The target was the sulfur reduction protein DsrE from Verrucomicrobiota.

Target sequence: MEQEQVPKARKLGILISVAPTHASFHHGLQLAAAALTAKDEVYLYCLDDAVAGVEDQRVQTLRGHGLRLFACAYACQRRKIVPGENALYGGLTLLNDVMSATDRFVSFN

Starting nanobody, numbered sequentially along the chain: QVQLQESGGGLVQPGGSLRLSCIASGRTSLVYTTGWFRQVPGKERTFVSGIVLDTGWTYYVNSVKGRFTISRDRAKNTVYLQMNSLKPEDTAVYYCAAKSLLRPGAYWGQGTQVTVSS

The two are predicted to dock like this:
Amino acid sequence: MEQEQVPKARKLGILISVAPTHASFHHGLQLAAAALTAKDEVYLYCLDDAVAGVEDQRVQTLRGHGLRLFACAYACQRRKIVPGENALYGGLTLLNDVMSATDRFVSFN
Amino acid sequence: QVQLQESGGGLVQPGGSLRLSCIASGRTSLVYTTGWFRQVPGKERTFVSGIVLDTGWTYYVNSVKGRFTISRDRAKNTVYLQMNSLKPEDTAVYYCAAKSLLRPGAYWGQGTQVTVSS
């Protein structure tokens, strides 16, 4: 129990780099769902093929439960994916800042 | 923590041009996207154009493609909206919005009026 006197929500960062059809994409979302249920703040960054999942129904449902959603703008540009309102888009600077803002950071590749 | 100030609105004839400016101040290093929205009285605010600041990637609603151009000057913390071939239906209050890691919602400016007289 790392925060016994002031129980604040932990901040979990999750990177997913594979397409929404991959098992690792699903596994990353399962971790996100569990962390949200545990009242953690969850930051999901979509890199490479995972940018196709920004509008995935599973992701958007989690966003409705508080998931903070981020996506690589370069990966979107390469894939002709127009940024919508449902994620914060950026590059490696944004990714670095998400990693620095979170207590734990894990990736699903 | 981020403040936005729009300028450049005014009265213009159909077919005319205006350039809007949005100057950001405060903790601007954490702003990753900036965009323009517009609002006609009694209606919801609607998206016009946006730019991803570190890549320069731009996006436009279909009704303004080819007429409006969004751009940025990173050194001045300023985003511009060049509005050409203006139509009466472009009449609205134009708002600048910025998204950052600092909070889930956007920061908003106070708006600048654009009026295209017929």

Every effect on binding described here rests on a computed assessment of a modelled structure, and none was measured.

## Step 1: Tyr32→Val

The first edit replaced Tyr32 in the binder's CDR1, which lay against target Leu88, Thr93, Leu94 and Asp97 and hydrogen-bonded to Asp97. The variant was expected to be a weaker binder, so the starting design remained the parent, the best design so far and the basis for the next edit. The variant could not be placed reliably on the target, but valine probably lacked both the reach of the ring and its hydroxyl.

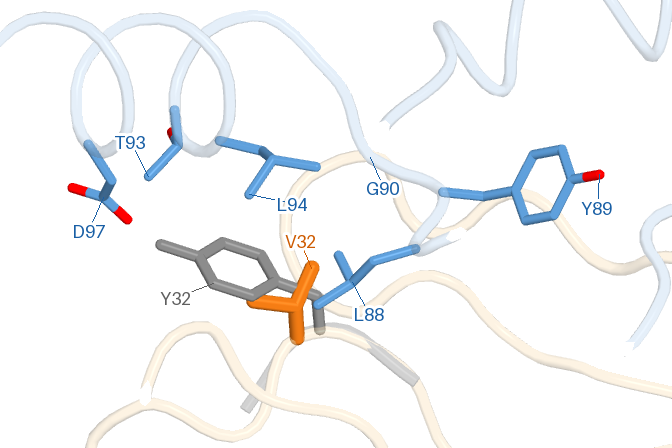
Tyr32→Val, with the old side chain in gray, the new one in orange and target residues, including Leu88, Thr93, Leu94 and Asp97, in blue. Throughout, dashed lines are the polar contacts of just the one model drawn; only those that persist from model to model count as bonds in the text.

## Step 2: Lys99→Arg

In CDR3, Lys99 donated a hydrogen bond to the backbone of target Glu85 and rested against Leu88. With arginine there, the design was expected to be a stronger binder, and it became the parent. Arg99 kept the bond to Glu85 but gave up the Leu88 contact. Its broad guanidinium group may have suited the backbone carbonyl better, although the contacts alone did not explain the gain.

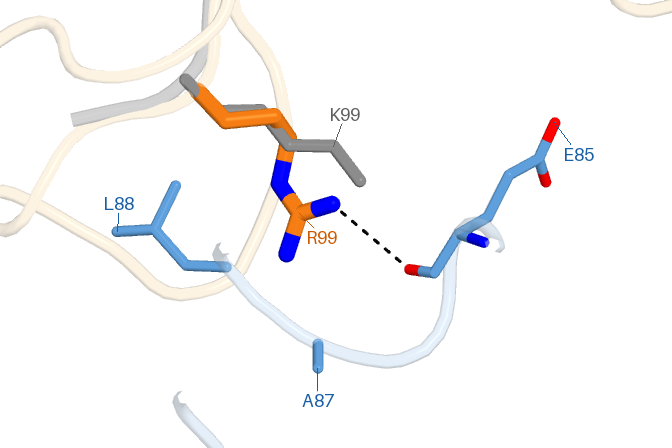
Lys99→Arg beside target Glu85, Ala87 and Leu88.

## Step 3: Ser100→Phe

The next CDR3 residue, Ser100, only grazed target Arg68 and Leu88. Phenylalanine was expected to make a much weaker binder and was not kept. The ring made little contact beyond brushing Leu88, and the nanobody shifted: its Tyr59 met target Ala73, but its Thr33 and Val52 left target Tyr89, and Val52 also left Ala73. The bulky ring apparently could not fit without displacing useful contacts.

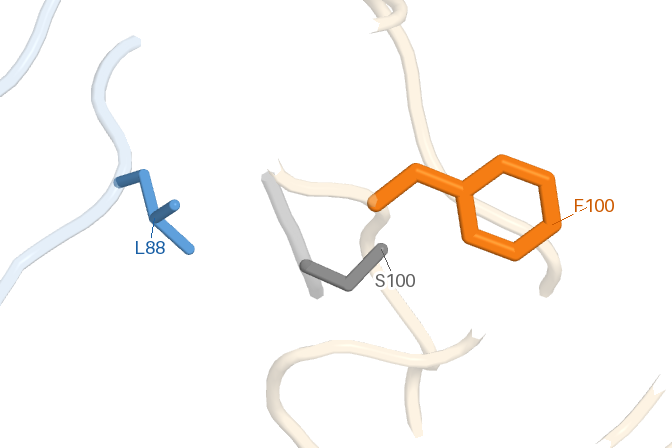
Ser100→Phe near target Leu88.

## Step 4: Pro104→Leu

Pro104, further along CDR3, sat against target Arg68. A much weaker binder was expected from the leucine edit, and the parent stood. Leu104 touched target Gly66 as well as Arg68, while in the binder's framework Arg45 formed a salt bridge with target Glu85 and Phe47 met Val82 and Pro83. CDR2, however, lost contacts with target Cys76 and Tyr89 and its hydrogen bond to Gly91. Proline's rigidity may have helped set the binder's angle of approach.

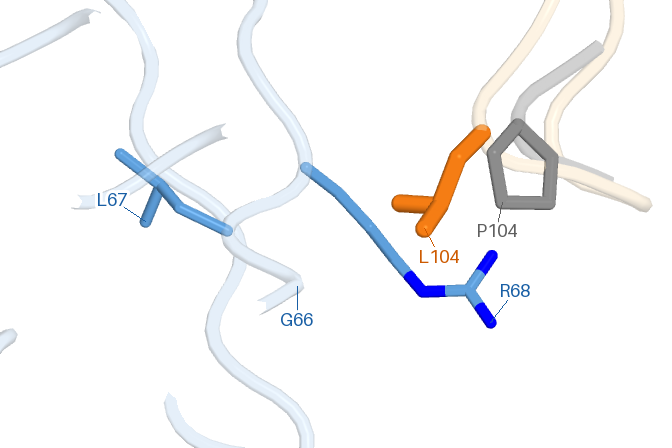
Pro104→Leu with target Gly66, Leu67 and Arg68.

## Step 5: Asp54→Tyr

The hydrogen bond to the backbone of target Gly91 came from Asp54 in CDR2. The tyrosine variant was expected to be a far weaker binder and was set aside. Modelling gave no trustworthy arrangement of the complex. A short carboxylate is well suited to accepting a bond from a backbone amide, and a long aromatic side chain probably could not reproduce that geometry.

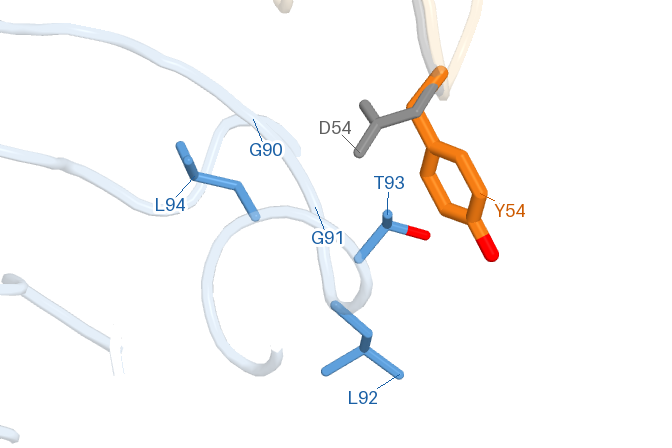
Asp54→Tyr, with the variant laid onto the parent's pose, near target Gly90, Gly91 and Thr93.

## Step 6: Tyr32→Leu

In the current parent, binder Tyr32 contacted target Leu88, Leu94 and Asp97 and still hydrogen-bonded to Asp97. Changing it to leucine gave a design expected to be a much weaker binder, which was discarded. Its position on the target was uncertain. Leucine is larger than valine but equally unable to hydrogen-bond through its side chain, which suggested that hydrophobic bulk alone was insufficient.

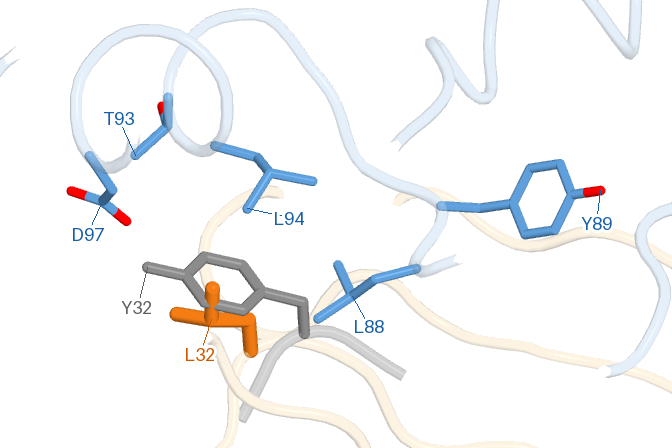
Tyr32→Leu among target Leu88, Thr93, Leu94 and Asp97.

## Step 7: Asp54→Gly

This edit removed the binder side chain that bonded to the backbone of target Gly91. The result was expected to be a far weaker binder, leaving the parent unchanged. Gly54 had no lasting contact with the target, and the nanobody moved. New contacts appeared, including a salt bridge from its Arg45 to target Glu85, but its Tyr32, Thr33 and Val52 parted from target Leu88, Tyr89 and Ala73, respectively. The aspartate seemed to hold the surrounding interface in register.

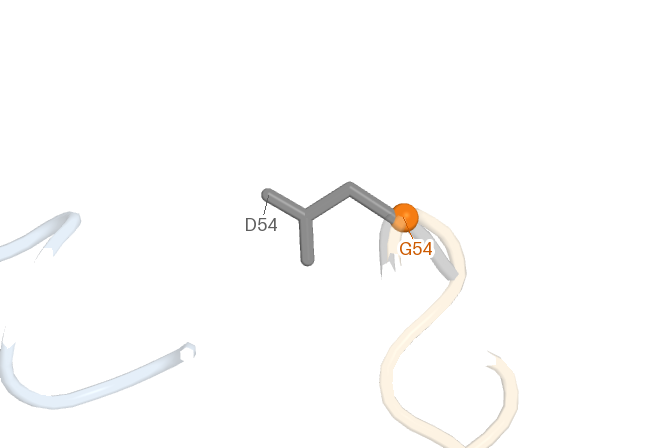
Asp54→Gly, with the parent laid onto the new pose and no target residue close enough to draw.

## Step 8: Tyr32→Ile

Isoleucine was next put in place of binder Tyr32, with its contacts to target Leu88, Leu94 and Asp97. This variant was expected to be a much weaker binder and was dropped. Ile32 reached both leucines but not Asp97. Elsewhere, binder Asp54 lost its bond to target Gly91, and contacts with target Ala73 and Tyr89 were lost too. Tyrosine's value probably lay in serving a nonpolar patch and a polar partner at once.

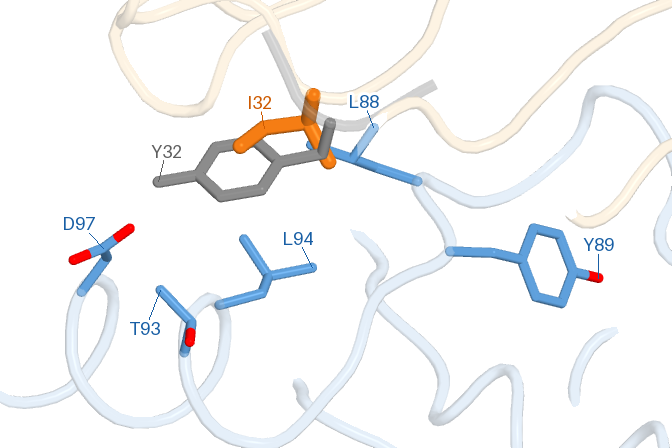
Tyr32→Ile with target Leu88, Tyr89, Leu94 and Asp97.

## Step 9: Leu101→Tyr

Leu101 in CDR3 nestled against target Tyr43, Phe70 and Asp97, and its backbone hydrogen-bonded to Arg68. With tyrosine, the nanobody was expected to be a far weaker binder, so leucine stayed. No dependable model of the complex emerged. One possible cause was the hydroxyl, which is costly to bury in a largely nonpolar site unless it finds a partner.

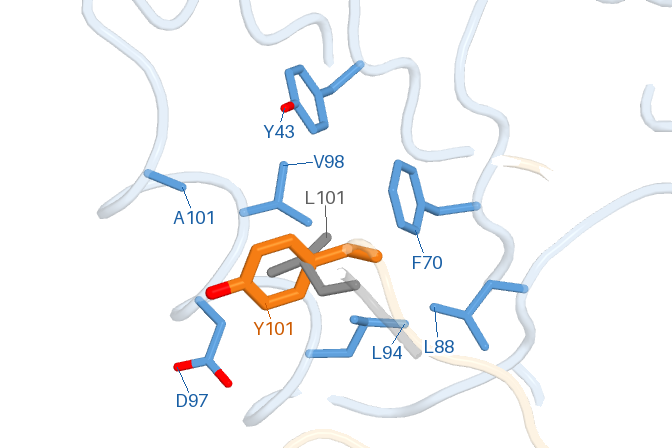
Leu101→Tyr among target Tyr43, Phe70, Leu94, Asp97 and Val98.

## Step 10: Val31→Thr

Val31 in CDR1 made no persistent contact with the target. The threonine variant was expected to bind about as well as the parent and was not carried forward. Thr31 also stayed clear of the target, so exchanging a methyl group for a hydroxyl presumably had little to act on.

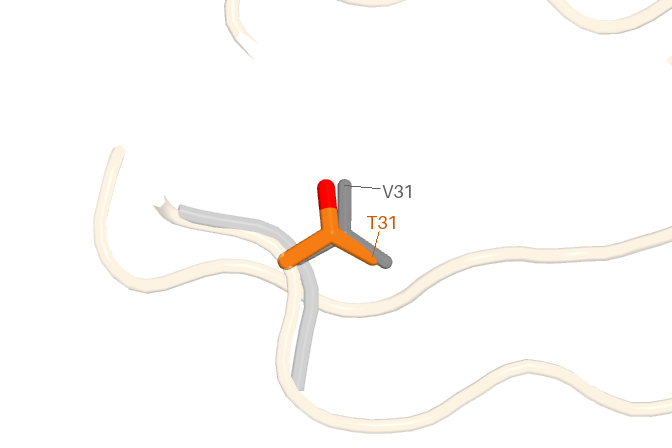
Val31→Thr, with no target residue near enough to be drawn.

## Step 11: Thr33→Gln

Thr33, also in CDR1, leaned on target Tyr89. Glutamine was expected to make a stronger binder, and this design, which also carried Arg99, became the parent. Gln33 touched both Leu88 and Tyr89 of the target and hydrogen-bonded to the Tyr89 backbone. The longer side chain probably brought its amide to a stretch of strand that threonine could not reach, outweighing the loss of a bond between the backbone of binder Arg103 and target Arg68.

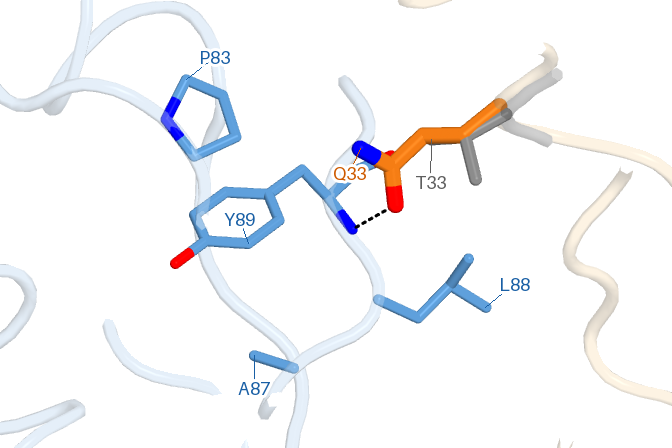
Thr33→Gln beside target Pro83, Ala87, Leu88 and Tyr89.

## Step 12: Trp57→Glu

The indole of Trp57 in CDR2 covered target Ala73, Cys76 and Gln77 on a helix and Pro83 in a loop. The glutamate variant, expected to be a much weaker binder, was rejected. Glu57 retained Ala73 and Gln77 but lost Cys76 and Pro83. A smaller, charged side chain was probably a poor cover for this broad, mostly nonpolar surface.

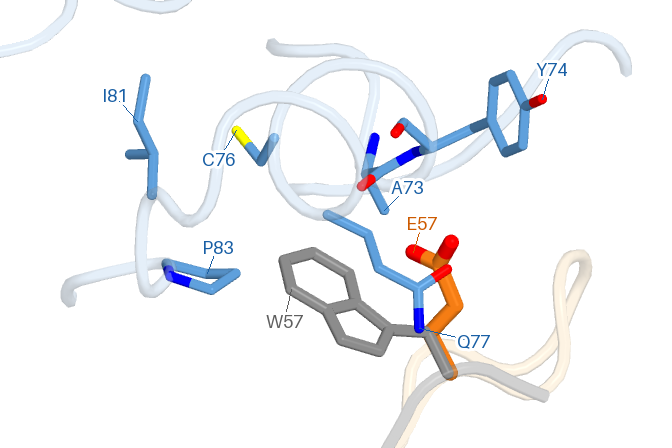
Trp57→Glu against target Ala73, Cys76, Gln77 and Pro83.

## Step 13: Asp54→Phe

Binder Asp54 now lay against target Gly90 and Thr93 while bonding to the Gly91 backbone. A weaker binder was expected with phenylalanine, and aspartate was retained. Phe54 merely brushed Thr93. Binder Tyr59 gained target Val82, but Tyr32 no longer packed against target Asp97, nor Val52 against Gly90. Like tyrosine and glycine, phenylalanine lacked the compact hydrogen-bond acceptor that this site appeared to need.

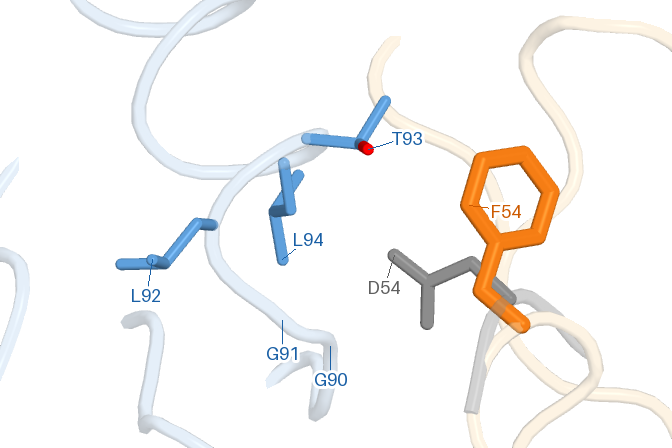
Asp54→Phe near target Gly90, Gly91 and Thr93.

## Step 14: Tyr32→Leu

This edit recurred in the parent containing Gln33, where Tyr32 touched target Leu88, Thr93, Leu94 and Asp97 and bonded to Asp97. Once more the variant was expected to be a much weaker binder and was not kept. Leu32 reached only Leu88, and binder Val52 lost target Ala73 and Gly90, although the backbone bond from binder Arg103 to target Arg68 returned. The neighbouring glutamine evidently could not compensate for the missing ring and hydroxyl.

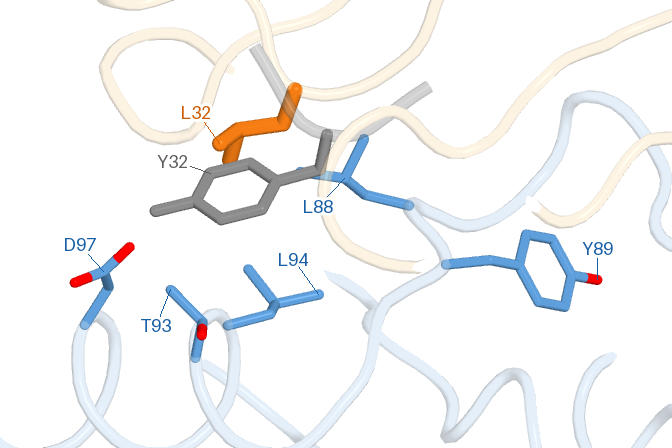
Tyr32→Leu with target Leu88, Tyr89, Thr93, Leu94 and Asp97.

## Step 15: Arg103→Lys

Arg103 in CDR3 made only glancing contact with target Arg68. The lysine variant was expected to be neither a stronger nor a weaker binder, and the parent stayed. The backbone of Lys103 hydrogen-bonded to Arg68, and binder Tyr59 met target Val82. These additions seemed to matter little, consistent with the tolerated loss of that backbone bond in step 11.

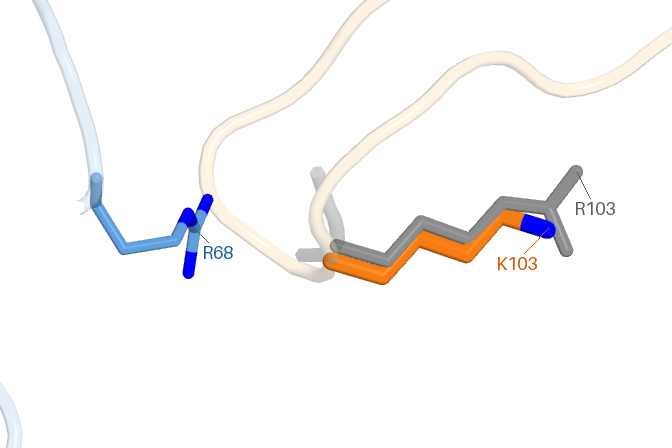
Arg103→Lys next to target Arg68.

## Step 16: Ser100→Arg

Binder Ser100, lightly touching target Arg68 and Leu88, was changed to arginine. The design was expected to be a weaker binder, so serine remained. Arg100 only skimmed Leu88. Its neighbours Arg99 and Leu101 gained target Leu88 and Val98, respectively, but target Arg68 lost its bond to the Leu101 backbone and its contact with Pro104, and binder Tyr32 left target Thr93. As with phenylalanine, a large side chain here seemed to disturb other contacts while adding little itself.

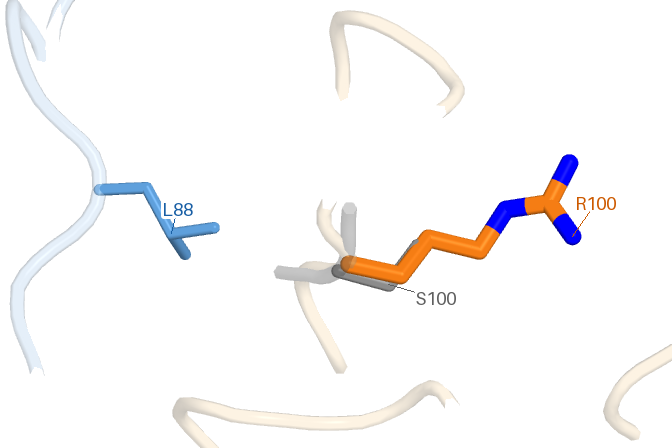
Ser100→Arg near target Leu88.

## Step 17: Leu101→Phe

Binder Leu101 still contacted target Tyr43, Phe70 and Asp97, with its backbone bonded to Arg68. The phenylalanine variant was expected to be a stronger binder and became the parent. Phe101 preserved those interactions and extended to Leu94, Val98 and Ala101 on the target's helix, while binder Tyr32 gained hydrogen bonds to the backbone of target Thr93 and Leu94. The ring probably filled the hydrophobic site more completely. The contrast with step 9 pointed to tyrosine's hydroxyl as the obstacle there, although the two parents differed at position 33.

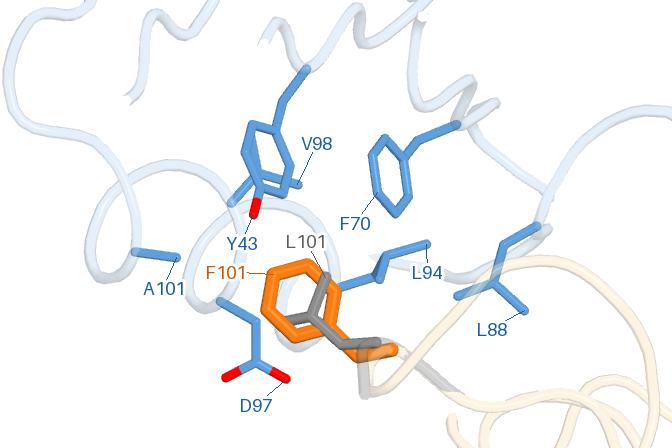
Leu101→Phe among target Tyr43, Phe70, Leu94, Asp97, Val98 and Ala101.

## Step 18: Leu30→Met

Leu30 in CDR1 lay just within reach of target Asp97. Methionine left the expected binding essentially unchanged and was not adopted. Met30 touched Asp97 just as lightly, and binder Phe101 lost its contact with target Leu94. At the rim of the interface, one nonpolar side chain apparently served as well as another.

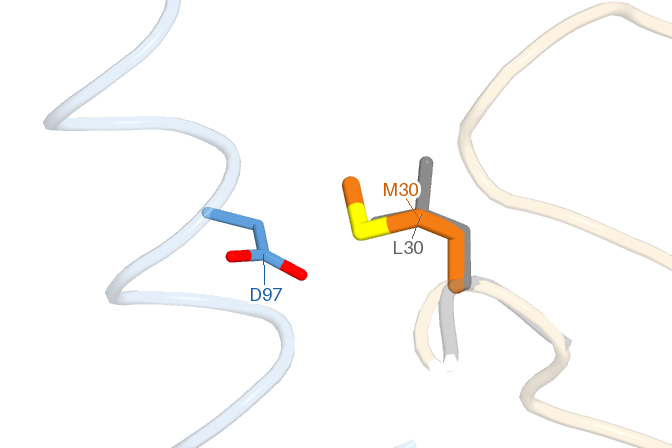
Leu30→Met near target Asp97.

## Step 19: Leu30→Phe

The same binder leucine, with its marginal contact to target Asp97, was then replaced by phenylalanine. This variant was expected to be about as strong a binder as the parent, which was retained. Phe30 did settle against Asp97, but a nonpolar ring probably had little to gain beside a charged side chain.

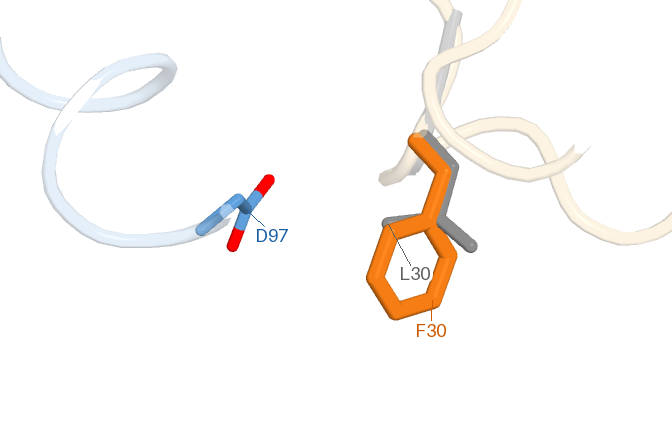
Leu30→Phe beside target Asp97.

## What the predictions favored

The best design was the one from step 17, carrying Thr33→Gln, Lys99→Arg and Leu101→Phe. It was expected to be a much stronger binder than the starting nanobody, and its interface was modelled with confidence.

Final sequence: QVQLQESGGGLVQPGGSLRLSCIASGRTSLVYQTGWFRQVPGKERTFVSGIVLDTGWTYYVNSVKGRFTISRDRAKNTVYLQMNSLKPEDTAVYYCAARSFLRPGAYWGQGTQVTVSS

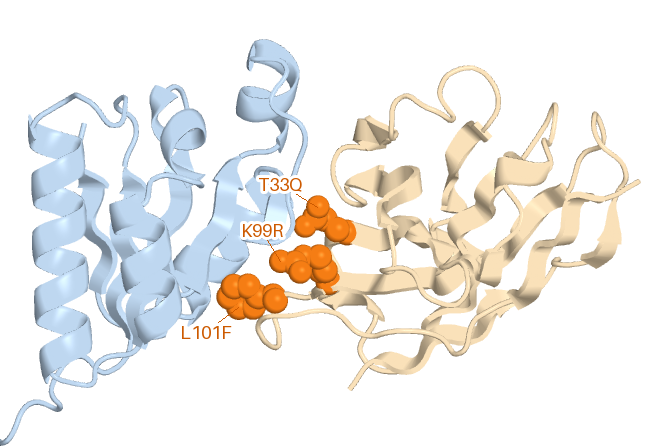
The whole final complex, with the target in pale blue, the binder in pale orange and the side chains that differ from the start as orange spheres.

The predictions favored aromatic binder residues matched to their sites. Tyr32 combined a ring against target Leu88 and Leu94 with a hydrogen bond to Asp97. Trp57 covered the target surface formed by Ala73, Cys76, Gln77 and Pro83, and Phe101 placed a wholly nonpolar ring among target Tyr43, Phe70 and the helix bearing Val98.

They also favored polar side chains able to bond to the target's backbone: Asp54 to Gly91, Gln33 to Tyr89, and Arg99 to Glu85 and, in the final model, Ala87. Binder Phe37, Val52 and Tyr59 supplied further contacts but were never edited.

The edits to avoid, by these predictions, were aliphatic residues at binder position 32, glycine or aromatics at 54, glutamate at 57 and tyrosine at 101. CDR3 fared best with the small Ser100 and the rigid Pro104 left in place, while the substitutions tried at 30, 31 and 103 made little difference. New contacts tended to improve predicted binding only when the central aromatic contacts and backbone hydrogen bonds survived alongside them.